Q: The target is a DUF4168 domain-containing protein: MKKYLLAILFLWVGLNAQEKNDNLIINDLIVLTMPGQMIKSGQIEVSSEQMVRIMEEVQPLMHVNYQAKTNEAFGLEKHVQKLLRQGKSKEDVKAYLDQIAVIKREAIDIKIDAYKAFQAILTPEQWQKYLELSGAKSSQ

The starting nanobody is: QVQLQESGGGLVQAGGSLRLSCVASGRLSSDYVMVWFRQAPGKERKFVAAIFDGKAIYAESVKGRFTISRDNAKNTVHLQMNSLKPEDTAVYYCHSYNDLLQEFYWGKGTQVTVSS

Predicted starting complex, target first:
Amino acid sequence: MKKYLLAILFLWVGLNAQEKNDNLIINDLIVLTMPGQMIKSGQIEVSSEQMVRIMEEVQPLMHVNYQAKTNEAFGLEKHVQKLLRQGKSKEDVKAYLDQIAVIKREAIDIKIDAYKAFQAILTPEQWQKYLELSGAKSSQ
Amino acid sequence: QVQLQESGGGLVQAGGSLRLSCVASGRLSSDYVMVWFRQAPGKERKFVAAIFDGKAIYAESVKGRFTISRDNAKNTVHLQMNSLKPEDTAVYYCHSYNDLLQEFYWGKGTQVTVSS
Repeated sequence: MKKYLLAILFLWVGLNAQEKNDNLIINDLIVLTMPGQMIKSGQIEVSSEQMVRIMEEVQPLMHVNYQAKTNEAFGLEKHVQKLLRQGKSKEDVKAYLDQIAVIKREAIDIKIDAYKAFQAILTPEQWQKYLELSGAKSSQ
Repeated sequence: QVQLQESGGGLVQAGGSLRLSCVASGRLSSDYVMVWFRQAPGKERKFVAAIFDGKAIYAESVKGRFTISRDNAKNTVHLQMNSLKPEDTAVYYCHSYNDLLQEFYWGKGTQVTVSS
């Protein structure tokens, strides 16, 4: 899961170079590997009833609600980028930055809701296995 | 980029049938999960059916009436909808994703209206 930024370094990456050590943003620490891949591979075996609940209760939170919030924030970030390229100051873009912060917090809340919903659908044994697969394999 | 295009929606009387199709433009391999969602006016988007790795799953409200199928060679997914009821009235969305690649796509939707 994830696009790597292998092709380019932005200005701040050049200034503070250590992406993995800088991974203190709570959204990156909420590791929710997409359930479909683990279930498809057989690493976690779930019942038909659990799978329907995942598709009804978890997947829309991420693929509809979370995605809508991240798309909205991205649109505002693109606008800020345009204004900064035009030479605008931090003060000129502050209102946009404040909106982006609110939207990103809402996205984090939705991601947490999806995480807890997924946990609630799984048995303790399945949840333990999920944590081992998602947490133990990630250096994120 | 991949674009999903739904077709086959329309107006049908209760008890009737419709067949929806979703054609992907681009490189959707068999590794993508293909999903149908629907959204009734004023409601949240709800799961209808999914197909991945040759397995299909259905929401309880459509089980036995709807059949999802996939033609990987044509990058097409179908939803055969039989025994339609007025509560099936919604915009039907095709959705596709691959969580390893973090690629998520939505179609623009096709209207299905079931009159009593």

A: Every structure and every effect on binding discussed here is computed rather than measured.

Q: Numbering sequentially along each chain, the first design changes the binder from F to E at position 52 and Q to G at position 102. What happens?

A: Predicted affinity stays about the same, so the starting nanobody remains the current lead. In CDR2, F52 rests against target K40. Glutamate keeps that contact and adds a salt bridge, as does the neighboring binder D53, while binder F104 gains contact with target Q67. Position 102, in CDR3, has no stable contact either way. The added charge pairing brings this combination no net benefit.

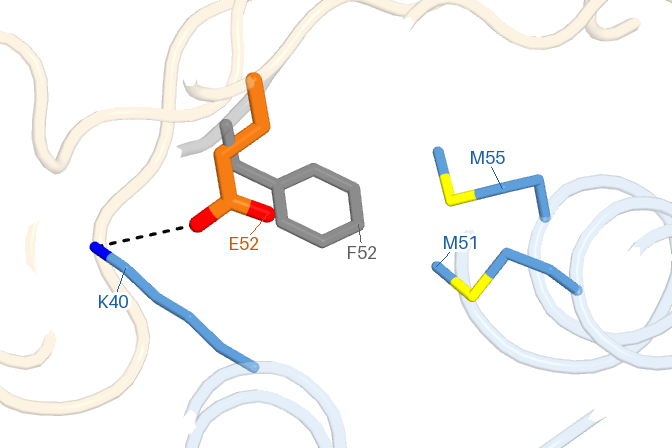
F to E at position 52, with the old side chain in gray, the new one in orange, and target K40, M51 and M55 in blue. In every panel, a dashed line is a polar contact in that particular model; a bond that most other predictions lack is treated as absent in the text.

Q: What about Q to E at position 102 alone?

A: The calculation is essentially indifferent, and the substitution is dropped. Neither side chain holds on to the target, so the new charge apparently has no partner.

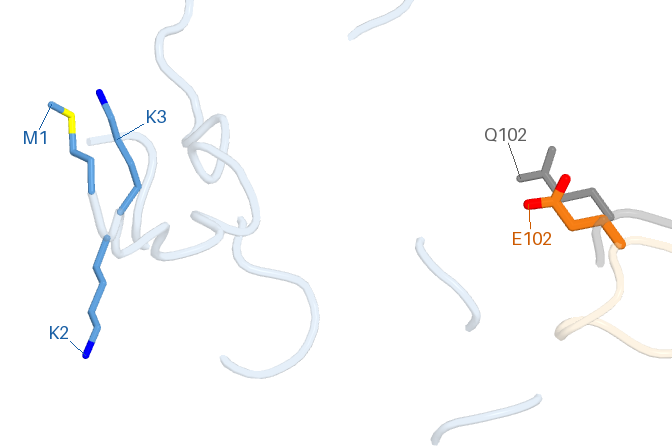
Q to E at position 102, with target M1, K2 and K3.

Q: And L to A at position 100?

A: The modelled interface is about as good as before, and the lead stays. This CDR3 leucine only grazes target Q37, and alanine makes no lasting contact, so there is probably little to lose.

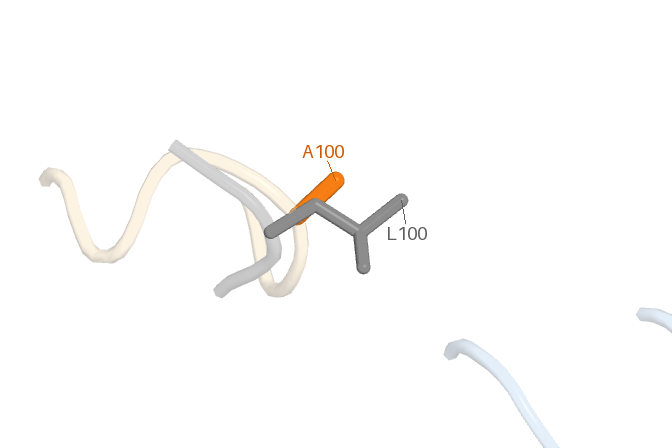
L to A at position 100, with the old binder laid onto the new pose and no target residue close enough to draw.

Q: How does H to A at position 95 fare together with Q to S at position 102?

A: The pair is computed to be unfavorable and is not kept. In the lead, H95 of CDR3 lies against target H63 and hydrogen-bonds to it, while binder Q102 has no steady partner. The variant cannot be placed reliably on the target, so its contacts are unknown. Losing the histidine is the likelier cause, though this design does not separate the two substitutions.

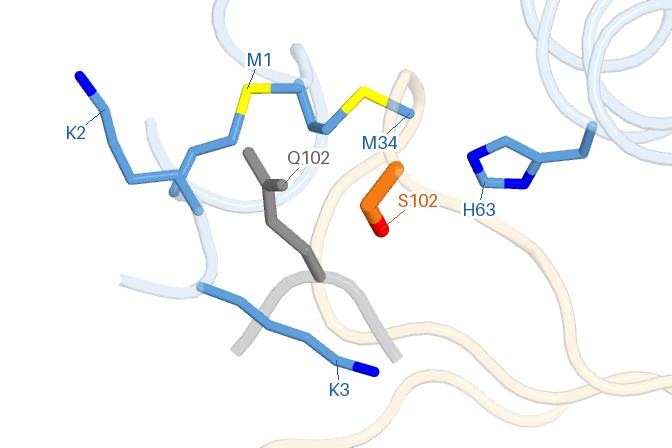
Q to S at position 102, with the variant laid onto the earlier pose beside target M1, K2, K3, M34 and H63.

Q: Suppose L to A at position 100 is combined with Q to G at position 102?

A: There is no appreciable predicted change, and neither is retained. The binder shifts, but alanine brushes target Q37 much as leucine does, and position 102 remains disengaged. Both side chains seem dispensable in this lead.

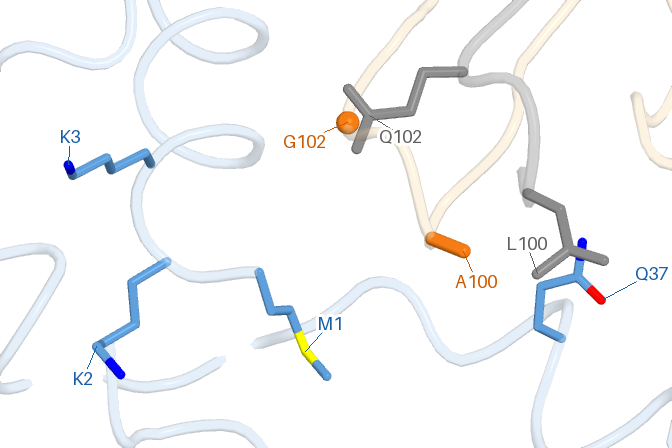
L to A at position 100 and Q to G at position 102, with target M1, K2, K3 and Q37.

Q: What comes of F to D at position 52 with D to E at position 99?

A: Predicted affinity increases, and this design becomes the current lead. D52 keeps the contact with target K40 and adds a salt bridge, while binder D31 loses its own bridge to that lysine. In CDR3, D99 touches only target M34; E99 also lies against G36 and hydrogen-bonds to the backbone of G36 and Q37. The pose shifts, and binder L100 now meets target M34.

Glutamate's extra methylene plausibly brings its carboxylate within better reach of the backbone amides, but this design alone cannot divide the credit.

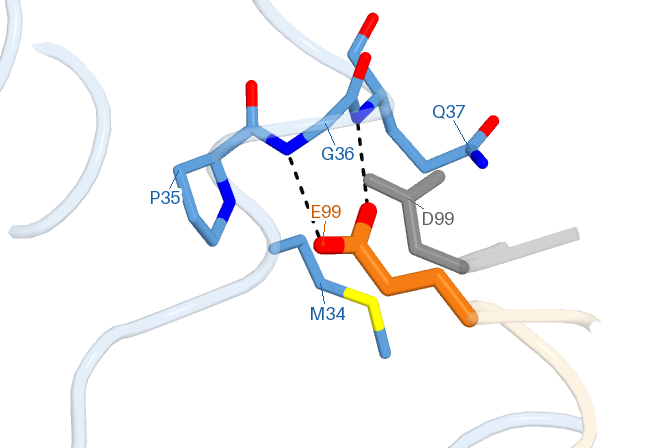
D to E at position 99, with target M34, P35, G36 and Q37.

Q: On that lead, what does L to A at position 101 do?

A: It is computed to be roughly neutral, so leucine stays. Neither residue at this CDR3 position engages the target steadily, which fits the result.

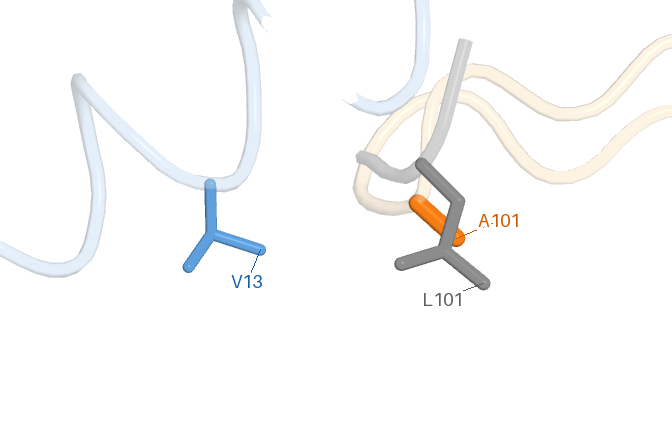
L to A at position 101, with target V13.

Q: How about Y to L at position 97?

A: The modelled interface deteriorates, and tyrosine is retained. Both residues contact target H63 from CDR3, and the variant even adds framework contacts, from binder F37 to target M55 and binder F47 to target V52. A flat aromatic ring may suit the histidine better than a branched aliphatic chain, although the contacts alone do not explain the loss.

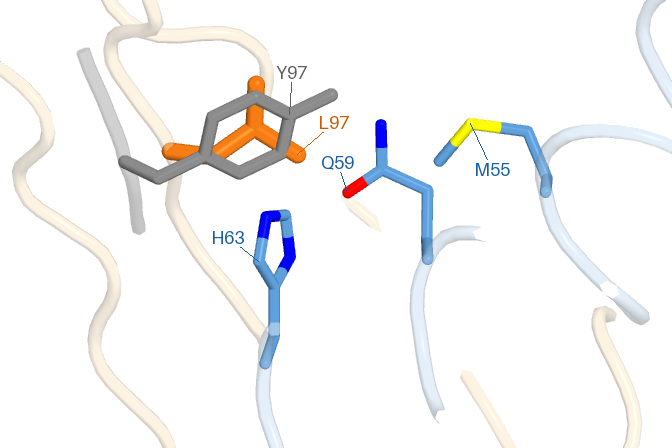
Y to L at position 97, with target M55, Q59 and H63.

Q: What happens with E to K at position 99?

A: It gives a large predicted loss and is discarded. Lysine touches target G36 and K40 in a shifted pose, but gives up the M34 contact and the hydrogen bonds to the G36 and Q37 backbone. Binder L100 also leaves target M34. The likely reason is that lysine's side chain cannot accept hydrogen bonds from backbone amides and puts a positive charge beside target K40.

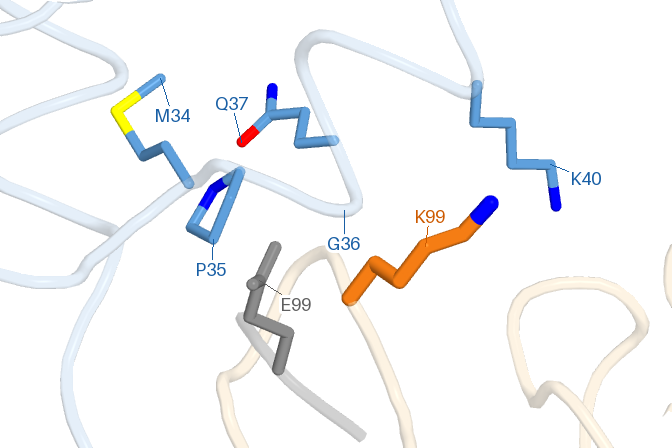
E to K at position 99, with target M34, P35, G36, Q37 and K40.

Q: And Y to K at position 58?

A: This substitution is favored by the calculation and joins D52 and E99 in the current lead. Tyrosine and lysine both only skim target V52 from CDR2. The binder shifts, losing contacts between its V35 and target M55 and between its L100 and target Q37. These changes offer no clear explanation for the gain.

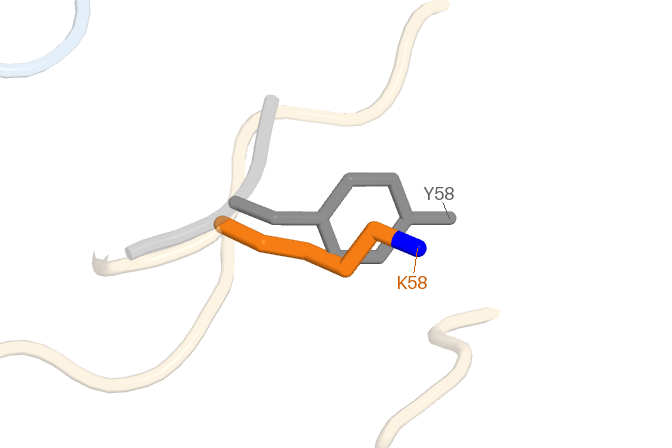
Y to K at position 58, with no target residue near enough to be drawn.

Q: What does E to D at position 99 do in this background?

A: Predicted affinity decreases, so glutamate stays. Aspartate still touches target M34 and hydrogen-bonds to the G36 and Q37 backbone, but no longer nestles against G36. Binder V35 and L100 regain their contacts with target M55 and Q37, and binder H95 adds a hydrogen bond to target Q59, without making up the difference. With position 99 isolated and its charge unchanged, side-chain length appears to matter.

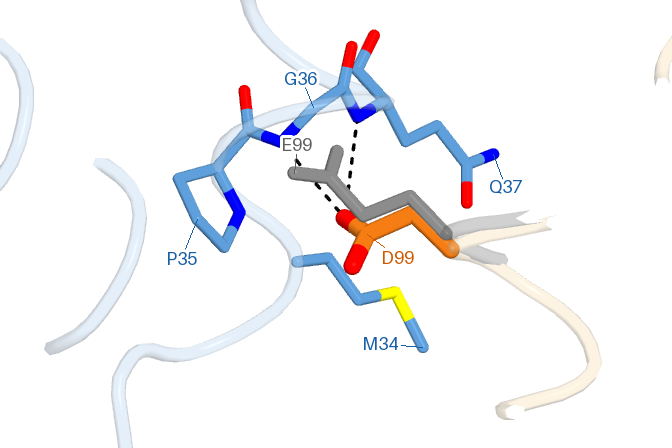
E to D at position 99, with the old binder laid onto the new pose beside target M34, P35, G36 and Q37.

Q: What about L to K at position 100 along with F to L at position 104?

A: Predicted affinity holds roughly level, and the lead is unchanged. Position 100 trades target M34 for Q37, while leucine at 104, also in CDR3, touches target H63 and Q67 as phenylalanine does. Binder V35 and W106 gain contacts with target M55 and H63, respectively. Each substitution could be neutral, or their effects could cancel.

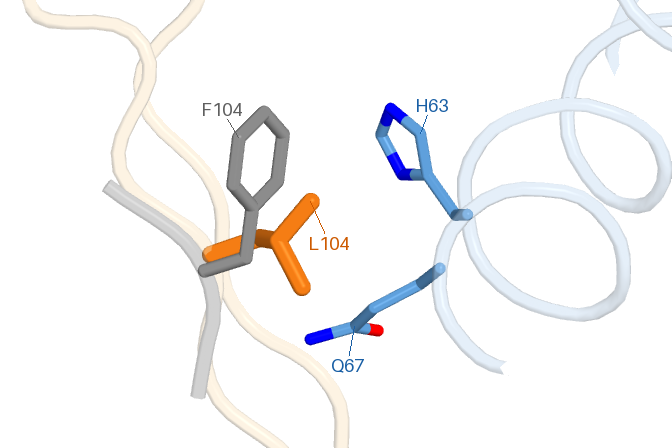
F to L at position 104, with target H63 and Q67.

Q: How does D to S at position 53 turn out?

A: It is disfavored by the calculation and left behind. Neither residue at this CDR2 position has a stable target contact, yet neighboring binder D52 loses its salt bridge to target K40. Added contacts from binder V35 to target M55 and binder W106 to target H63 do not compensate. D53 may act indirectly, by positioning the loop or reinforcing its negative charge.

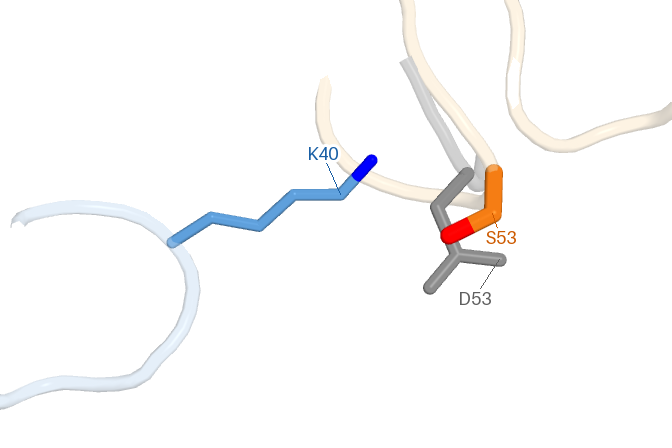
D to S at position 53, with target K40.

Q: And F to M at position 104?

A: The modelled interface improves, and M104 enters the current lead. Methionine meets the same target residues as phenylalanine, H63 and Q67. Its flexible, unbranched chain may fit them more closely, but that is an inference, since leucine also reaches both in a paired design that shows no gain.

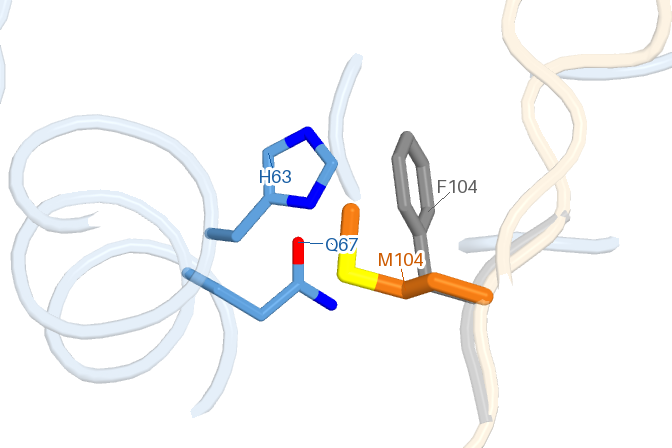
F to M at position 104, with the old binder laid onto the new pose beside target H63 and Q67.

Q: What follows from H to S at position 95?

A: Predicted affinity decreases sharply, so histidine stays. H95 both presses against target H63 and hydrogen-bonds to it, whereas the serine variant has no dependable placement. Serine is probably too short to do the same job, consistent with the earlier loss in the design containing alanine here.

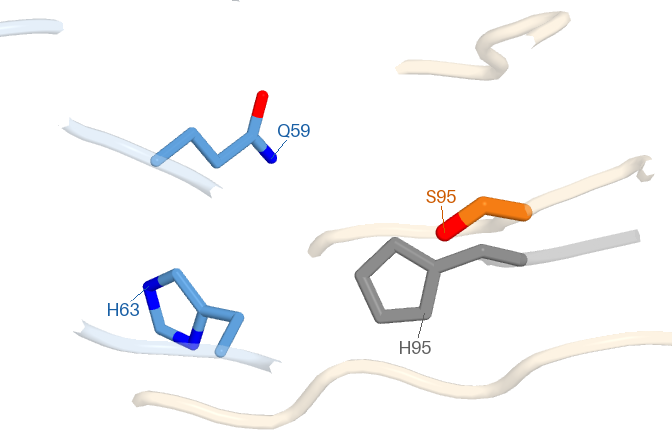
H to S at position 95, with target Q59 and H63.

Q: Which design is best overall?

A: The one carrying F to D at position 52, Y to K at position 58, D to E at position 99 and F to M at position 104. It shows a large predicted gain over the start, and its interface is modelled with confidence.

Its sequence is: QVQLQESGGGLVQAGGSLRLSCVASGRLSSDYVMVWFRQAPGKERKFVAAIDDGKAIKAESVKGRFTISRDNAKNTVHLQMNSLKPEDTAVYYCHSYNELLQEMYWGKGTQVTVSS

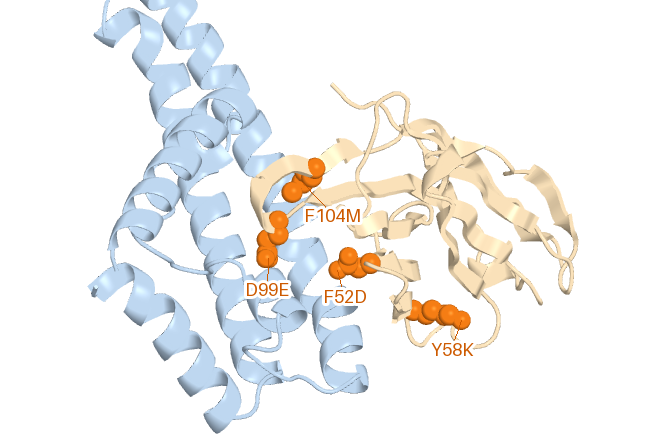
The whole final complex, with the target in pale blue, the binder in pale orange, and side chains that differ from the start as orange spheres.

Q: What does this target want from a binder?

A: The predictions favor surrounding target H63 with histidine at binder position 95, aromatic tyrosine at 97 and methionine at 104. They favor glutamate at 99, reaching the backbone of target G36 and Q37, and an acidic pair at 52 and 53, with D52 bridging to target K40. Lysine is preferred to tyrosine at 58, for no evident contact reason.

Largely hydrophobic contacts, not tested by substitution, complete the modelled interface. Binder F47 and I57 together cover target M51, V52, M55 and E56, while binder F37, R45 and W106 gather around target V64.

Binder positions 100 to 102 appear tolerant of the substitutions tried. The predictions argue against small residues at 95, leucine at 97, serine at 53, and a shorter acid or, especially, a positive charge at 99.